# Substitutions in a nanobody against a bacterial YjbH domain-containing protein

Target, the YjbH domain-containing protein (possibly a single domain): MRILAMGLAVLLTTSAFADRLISIPIGRKLRYKEFRLEGSFEPYQHGLFESYFATGISTAFDLEVRSQRFEGDPGYTTFDLSYNFLSPIADLAPGISTGLLDVTNATDDGRLLYLAITLRKTYSTLDGDVPGDLHLGVTSGHRLQPFIGVSVPFSKNFRIIGEHNGFRLSGGVELGLGQGIATRFFFRGQQGFMSLRWTHSF

Starting nanobody: EVQLQESGGGLVQAGGSLRLSCAASGSISSFVLMGWYRQAPGKQREVVAVIFSGGIAKYVDSVKGRFTISRDNAKNTVYLQMNSLKPEDTAVYYCNVQGFFSGGEEEWGKGTLVTVSS

Modelled complex:
């Protein structure tokens, strides 16, 4: 009974579960042994392809591996480590996370420390009540850079997402396909992307 | 590991009162957030009330003015005083805790049934 109740609570809280909105970190975590696979493709220019693997490596820590490739270029791979202080409870309590982006200094911008807060709100939709989020935070670099993001549901399977990471506006839509699978159509600055993501627990 | 034990559920007539308790035992940790959730038959589990270690309490609209959440930090115990009970309050009530420095680790109780008869 306890294991089943804990399992039910996990399932009820994982439907909008992500440790990254589009490119900003957020104040939520993946659960231990939960993972996300994601592929993003920029179809009209450059041939940019991005692969993501993220997993809850403990009750407190998430790891994300990101590989980015351009047609004809070797690309790069980064590792992000996140620590979650508090998980959000819709309408009542914030989520709070911190972490290191690009732990191995694989990019020119290098390693960044962040602090993120997620405020979760229940929206009434025709499909029932669905959570949406406001994300706020800062990254450390040469100067502190604030970021903001939103995820606004219109149904259980459709939401609009948007963010500003301090220098670039991004936004788009996410369509849930069931069984932890979603597709996204979004822009990052002037570049358009389509993506497929899969979230699952072992 | 932290174990949670709820008590105080039962059958009560509409307009009556019940007081739920949830004591945390096992590995002792300081909890930043304690709360109560409920799940009615055929419905999703929903939050009822939460209380922070500093004593700030928050409630969903459907129970404001009728329910009071409190905590005893020395005993790691959270309480829910439920007054003016209505048949729609019938559900299994679960307590939940989150520790701040344990990475948002959540623990859930087994649940206690509250039945409000008309």
């Amino acid at each position: 009974m306890r294991i089943l109740a804990m399992g039910l609570a996990v399932l009820l809280t994982t439907s909008a579960f992500a440790d990254r909105l589009i490119s900003i970190p957020i104040g939520r975590k993946l659960r231990y042994k939960e993972f996300r696979l994601e592929g993003s493709f920029e179809p009209y220019q450059h041939g940019l392809f991005e692969s993501y693997f993220a997993t809850g490596i403990s009750t407190a820590f998430d790891l994300e591996v990101r590989s980015q490739r351009f047609e004809g270029d070797p690309g790069y791979t980064t590792f992000d480590l996140s620590y979650n202080f508090l998980s959000p409870i819709a309408d009542l309590a914030p989520g709070i996370s911190t972490g290191l982006l690009d732990v191995t200094n694989a990019t020119d911008d290098g390693r960044l420390l962040y602090l993120a807060i997620t405020l979760r709100k229940t929206y009434s939709t025709l499909d029932g009540d669905v959570p949406g989020d406001l994300h706020l935070g800062v990254t450390s670099g040469h100067r502190l850079q604030p970021f903001i993001g939103v995820s606004v549901p219109f149904s259980k399977n459709f939401r609009i997402i948007g963010e500003h990471n301090g220098f670039r506006l991004s936004g788009g839509v996410e369509l849930g396909l069931g069984q932890g699978i979603a597709t996204r159509f979004f822009f990052r600055g002037q570049q358009g992307f389509m993506s497929l993501r899969w979230t699952h627990s072992f | 590991e932290v174990q949670l034990q709820e008590s105080g559920g039962g059958l009560v007539q509409a307009g009556g009162s019940l007081r739920l308790s949830c004591a945390a035992s096992g590995s002792i940790s300081s909890f930043v957030l304690m709360g109560w959730y409920r799940q009615a038959p055929g419905k999703q589990r929903e939050v009822v009330a939460v209380i922070f270690s500093g004593g700030i309490a928050k409630y969903v609209d459907s129970v404001k003015g009728r329910f009071t959440i409190s905590r005893d930090n020395a005993k790691n115990t959270v309480y829910l005083q439920m007054n003016s009970l209505k048949p729609e309050d019938t559900a299994v009530y679960y307590c939940n805790v989150q520790g701040f420095f344990s990475g948002g680790e959540e623990e859930w109780g087994k649940g206690t049934l509250v039945t409000v008869s008309s």

The site centred on the target strand Y83 to L86 and the following loop, which presented S87, I89, L92 and A93. The nanobody's CDR3 lay along the strand, while its L33, V47, V50, F52 and K58 met the loop's hydrophobic side chains. Residues are numbered sequentially along each chain, without an antibody scheme.

Every structure and outcome described here was computed, and none was measured. Each round modified the baseline, meaning the best design so far, and only a variant that ranked higher replaced it.

## Round 1: V32I

Nanobody V32, in CDR1, only grazed target L86. Isoleucine increased predicted affinity and was kept. I32 packed against L86, its extra carbon probably closing a gap. Elsewhere, nanobody F52 reached target P94, and nanobody S102 gained a backbone hydrogen bond to target T59.

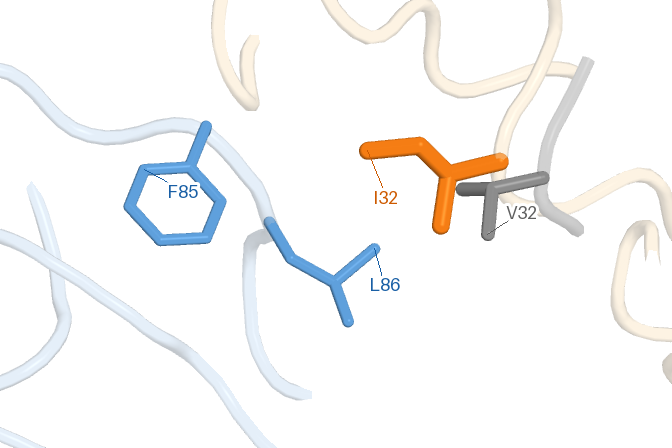
V32I beside target F85 and L86, with the old side chain gray, the new one orange and target residues blue. Throughout, dashed lines are the polar contacts of just the one model drawn; the text counts only contacts that most of the models share.

## Round 2: F52L

The ring of F52, in CDR2, rested on target A93 and P94. With leucine, predicted affinity was far lower. No reliable pose emerged, suggesting that a smaller, branched side chain could not replace the broad aromatic face.

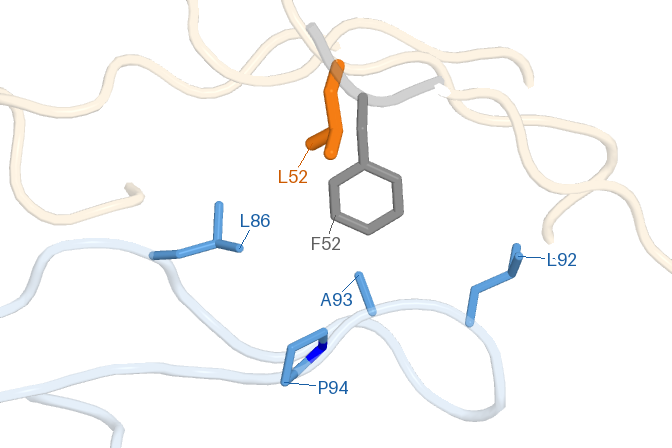
F52L with target L86, L92, A93 and P94.

## Round 3: F100M

In CDR3, F100 lay against target F85 and made a backbone hydrogen bond to target Y83. The methionine variant ranked lower. M100 merely brushed Y83, and nanobody F52 lost target P94. A flexible chain may have steadied this version of CDR3 less well than the ring.

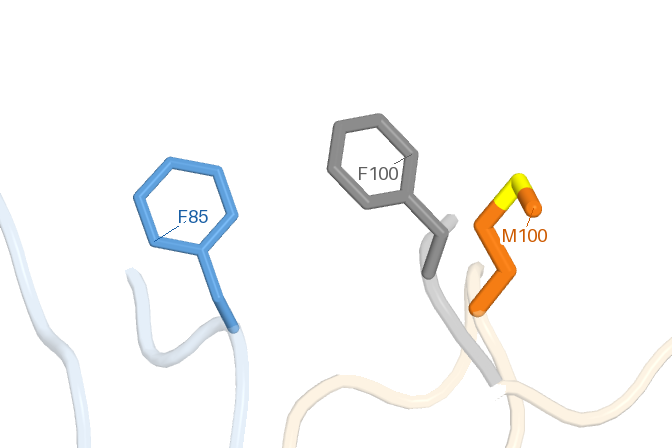
F100M next to target F85.

## Round 4: Q98L

Q98, in CDR3, contacted target L86 and hydrogen-bonded to the backbone of target S87. Predicted affinity decreased sharply with leucine, and the complex could not be modelled with confidence. Leucine's side chain cannot form that hydrogen bond, which was probably part of the cost.

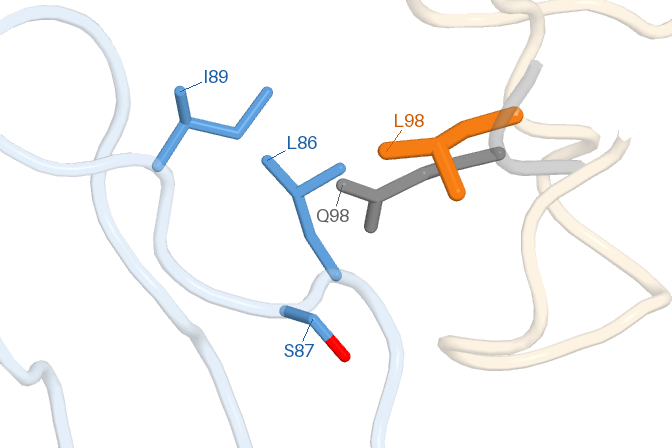
Q98L near target L86, S87 and I89.

## Round 5: K58S/Q98R/S102A

K58, in CDR2, leaned on target L92. In CDR3, Q98 engaged target L86 and S87, and S102 made its backbone hydrogen bond to target T59. Together, the substitutions were expected to reduce affinity.

S58 still met L92, and R98 kept the glutamine's contacts while adding target I89, but A102 hardly reached T59. The lost hydrogen bond may have mattered, although the three effects could not be separated.

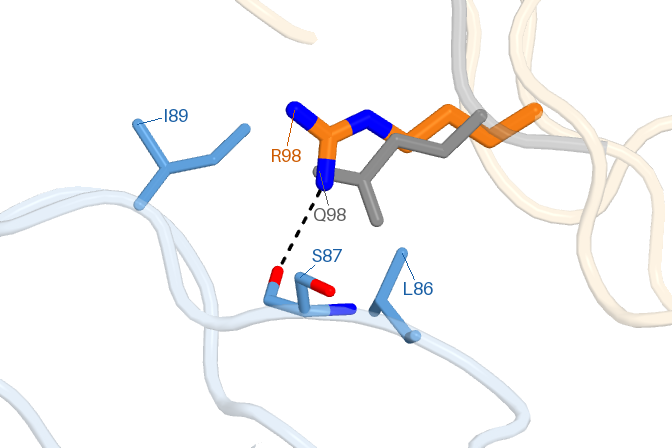
Q98R with target L86, S87 and I89.

## Round 6: K58I/Q98Y/G104Y

Nanobody K58 touched target L92, nanobody Q98 touched target L86, and both Q98 and G104 in CDR3 hydrogen-bonded with target S87. This variant ranked far lower and had no dependable pose. Two bulky tyrosines might have crowded the bonds around S87.

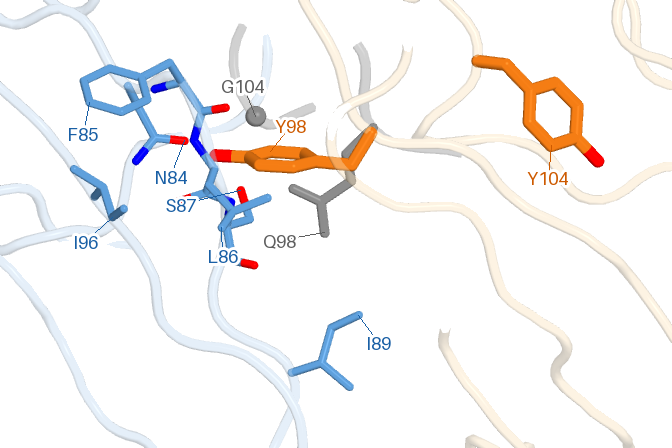
Q98Y/G104Y laid onto the earlier design's pose, with target N84 to S87, I89 and I96.

## Round 7: G99Y

G99, in CDR3, made only marginal contact with target F85. Tyrosine greatly decreased predicted affinity, leaving the nanobody's placement uncertain. So faint a contact did not explain the loss; the loop may have needed glycine's small size or backbone freedom.

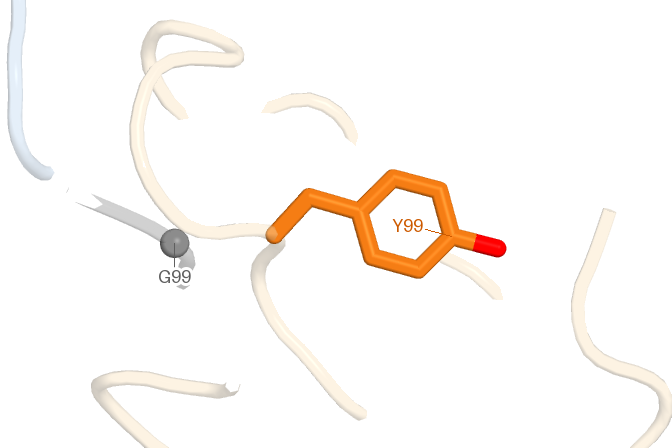
G99Y, with no target residue close enough to be drawn.

## Round 8: F52K/K58F/E105S

In CDR2, F52 covered target A93 and P94, and K58 met target L92. E105, in CDR3, formed a salt bridge with target K29, hydrogen-bonded to the backbone of target Y32 and touched target T59.

Predicted affinity was much lower, and no convincing complex was found. Placing a charge on a nonpolar patch and removing a salt bridge were both plausible costs, as was the ring at 58.

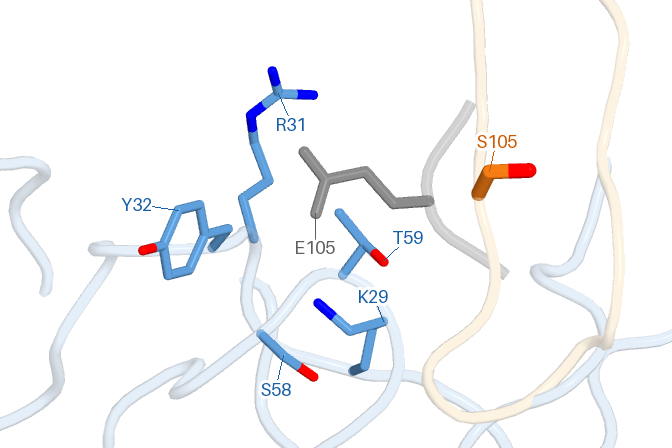
E105S laid onto the earlier design's pose, with target K29, R31, Y32, S58 and T59.

## Round 9: K58F/F101L/S102A

Nanobody K58 rested on target L92, while in CDR3, F101 skimmed target Y83 and S102 bonded through its backbone to target T59. The combination ranked far lower. Without a trustworthy pose, the loss could not be traced to any one substitution.

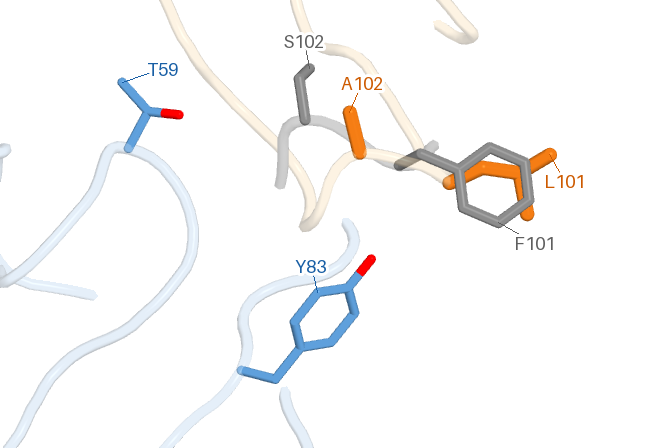
F101L/S102A near target T59 and Y83.

## Round 10: K58R

Nanobody K58, whose contact was with target L92, was now changed alone. Arginine was expected to enhance affinity and entered the baseline.

R58 preserved the packing and hydrogen-bonded to the backbone of target D91 and L92, as suits a guanidinium group facing exposed carbonyls. Nanobody F52 lost target P94, but E106 in CDR3 gained a salt bridge with target K29, packing against target R31 and a hydrogen bond to the backbone of target Y32. Either set of new contacts could have contributed.

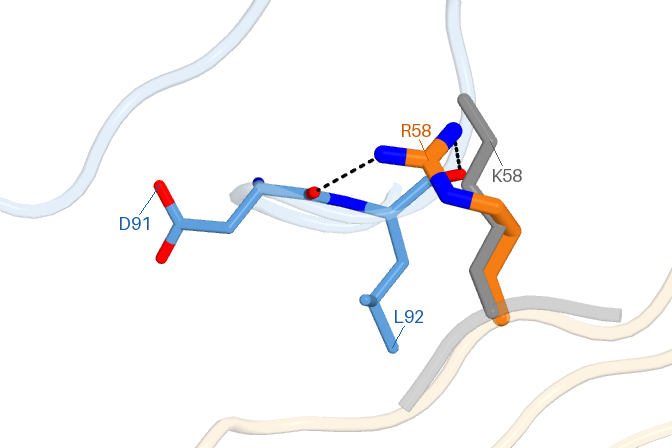
K58R beside target D91 and L92.

## Round 11: S53N/F100L/S102G

S53, in CDR2, had no stable target contact. In CDR3, F100 packed against target F85, and S102 now only grazed target T59. Predicted affinity increased, and all three substitutions were carried forward.

Neither N53 nor L100 held a steady contact, while G102 lightly touched target A60, Y83, N84 and F85. Nanobody E105 gained a hydrogen bond to target S87, and nanobody Q98 lost its packing with target L86. Glycine may have let CDR3 settle along the strand, but no substitution could be credited alone.

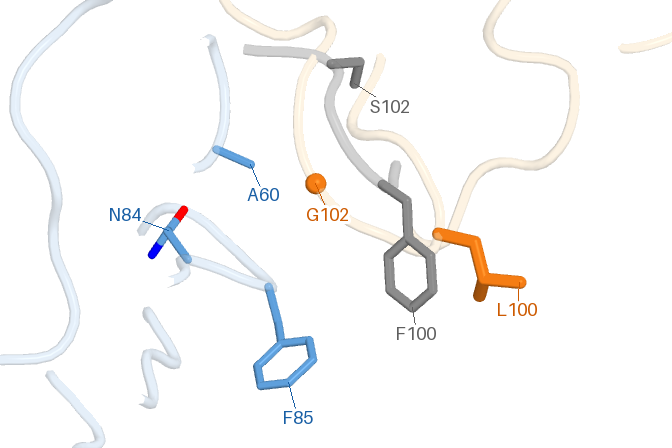
F100L/S102G with target A60, N84 and F85, the old binder laid onto the new pose.

## Round 12: Y59V

Nanobody Y59, in CDR2, just reached target L92. Valine ranked lower. Its contact with L92 was similarly faint, so the contacts offered no explanation.

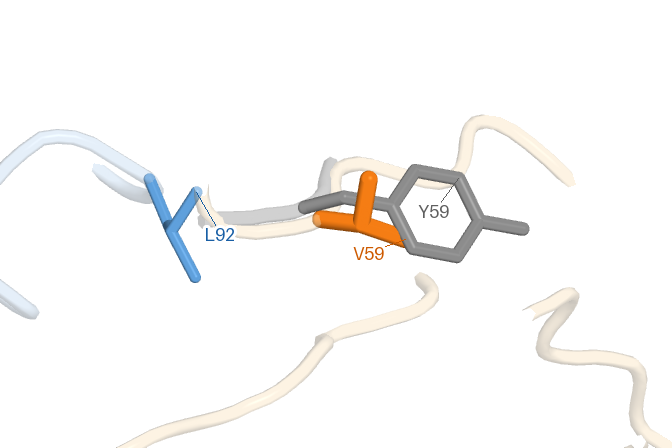
Y59V near target L92, the old binder laid onto the new pose.

## Round 13: R58K

In this baseline, nanobody R58 packed against target L92 without its earlier hydrogen bonds. Restoring lysine left predicted affinity essentially unchanged, and arginine stayed. K58 also met L92, suggesting that either long, basic side chain sufficed in this setting.

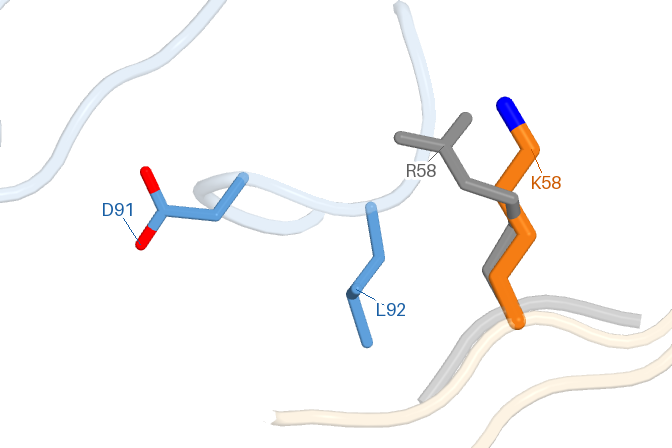
R58K with target D91 and L92.

## Round 14: G102M

Nanobody G102 lay lightly against target A60 and Y83 to F85. Methionine was expected to reduce affinity greatly.

Nanobody M102 and F101 formed backbone hydrogen bonds to target T59, and Q98 regained target L86. However, nanobody E105 lost its bond to target S87, and E106 its salt bridge with target K29. Making room for a long side chain probably rearranged CDR3.

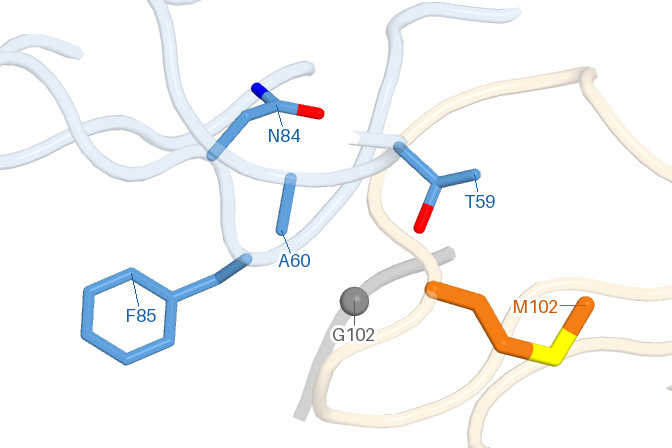
G102M among target T59, A60, N84 and F85.

## Round 15: F101E

The backbone of nanobody F101 hydrogen-bonded to target Y83. With glutamate, predicted affinity was far lower.

The pose shifted, and E101 had no lasting contact. Nanobody I32 and Q98 picked up target L86, but E105 lost its bond to target S87, and E106 lost target K29 and R31. Although the original bond used the backbone, the ring may have helped position the loop.

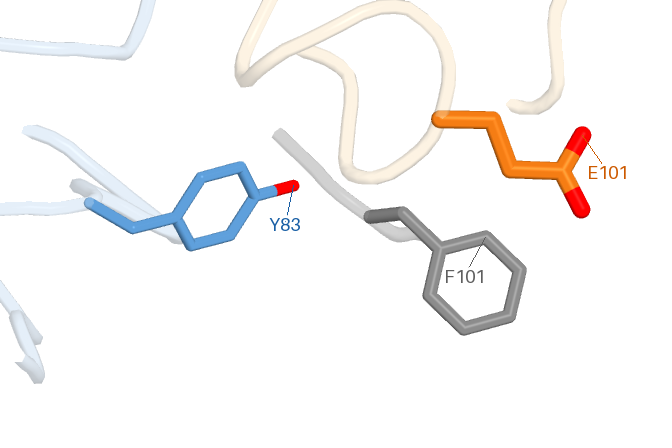
F101E next to target Y83.

## Round 16: Q98R

Nanobody Q98 packed against target S87 and hydrogen-bonded to its backbone. Arginine, introduced alone this time, ranked far lower.

R98 kept the bond and contacted target L86 and I89, while nanobody E105 reached target T59. Yet nanobody F101, E105 and E106 lost their polar links to target Y83, S87 and K29, respectively. The longer, charged side chain apparently fitted at the expense of the rest of CDR3.

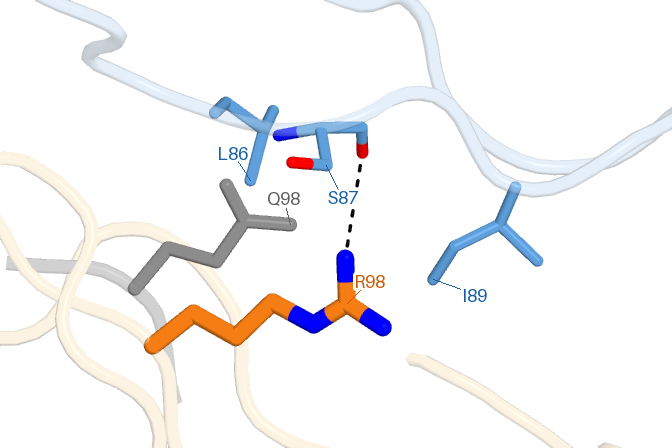
Q98R beside target L86, S87 and I89.

## Round 17: R58F

Nanobody R58 lay on target L92. Phenylalanine decreased predicted affinity steeply.

F58 still met L92, but nanobody F52 traded target A93 for L86. Nanobody G103 gained a backbone hydrogen bond with target T59, while F101 lost its bond to target Y83 and E106 its salt bridge with target K29. A rigid ring seemingly disturbed the wider interface, despite its hydrophobic neighbour.

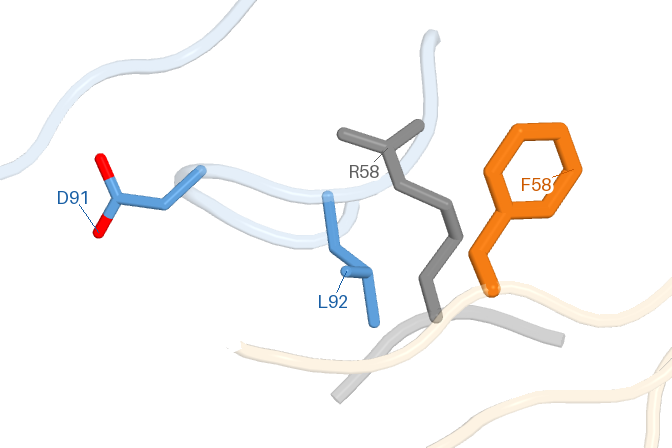
R58F near target D91 and L92.

## Round 18: L33I/G99L/G102F

L33, in CDR1, packed against target L86 and I89. In CDR3, G99 brushed target F85, and G102 skimmed target A60 and Y83 to F85. Predicted affinity was much lower, with no credible pose. Bulk at the glycines was a likely cause, given G99Y and G102M, while the effect of L33I remained unknown.

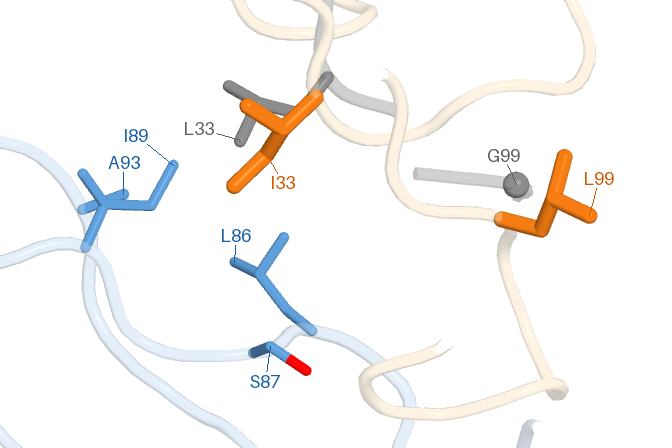
L33I/G99L laid onto the earlier design's pose, with target L86, S87, I89 and A93.

## The final design: V32I/S53N/K58R/F100L/S102G

The baseline from round 11 was the best overall. It ranked far higher than the start, and its interface was predicted with confidence.

Final nanobody: EVQLQESGGGLVQAGGSLRLSCAASGSISSFILMGWYRQAPGKQREVVAVIFNGGIARYVDSVKGRFTISRDNAKNTVYLQMNSLKPEDTAVYYCNVQGLFGGGEEEWGKGTLVTVSS

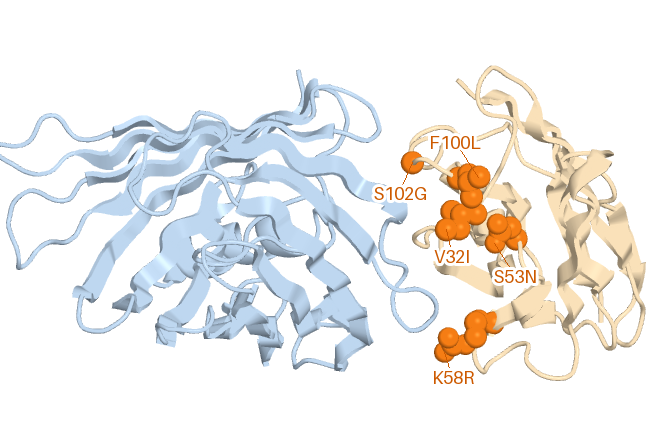
The final complex, with the target pale blue, the binder pale orange and side chains that differ from the start as orange spheres.

## What the predictions favored

The predictions favored hydrophobic cover for target L86, I89, L92 and A93, supplied by nanobody L33, V47, V50 and an aromatic F52. Isoleucine was preferred to valine at nanobody position 32, and tyrosine to valine at 59. Position 58 was best served by arginine or lysine lying against target L92.

In CDR3, the favored contacts were largely polar: Q98 and E105 with target S87, the F101 backbone with target Y83, and an acidic E106 with target K29, R31 and Y32. Glycines at nanobody positions 99 and 102 probably allowed that arrangement.

The predictions argued against bulk at those glycines, leucine at 52, phenylalanine at 58, glutamate at 101, and leucine or arginine at 98. Extra packing against target L86 did not compensate when the polar contacts of CDR3 were lost.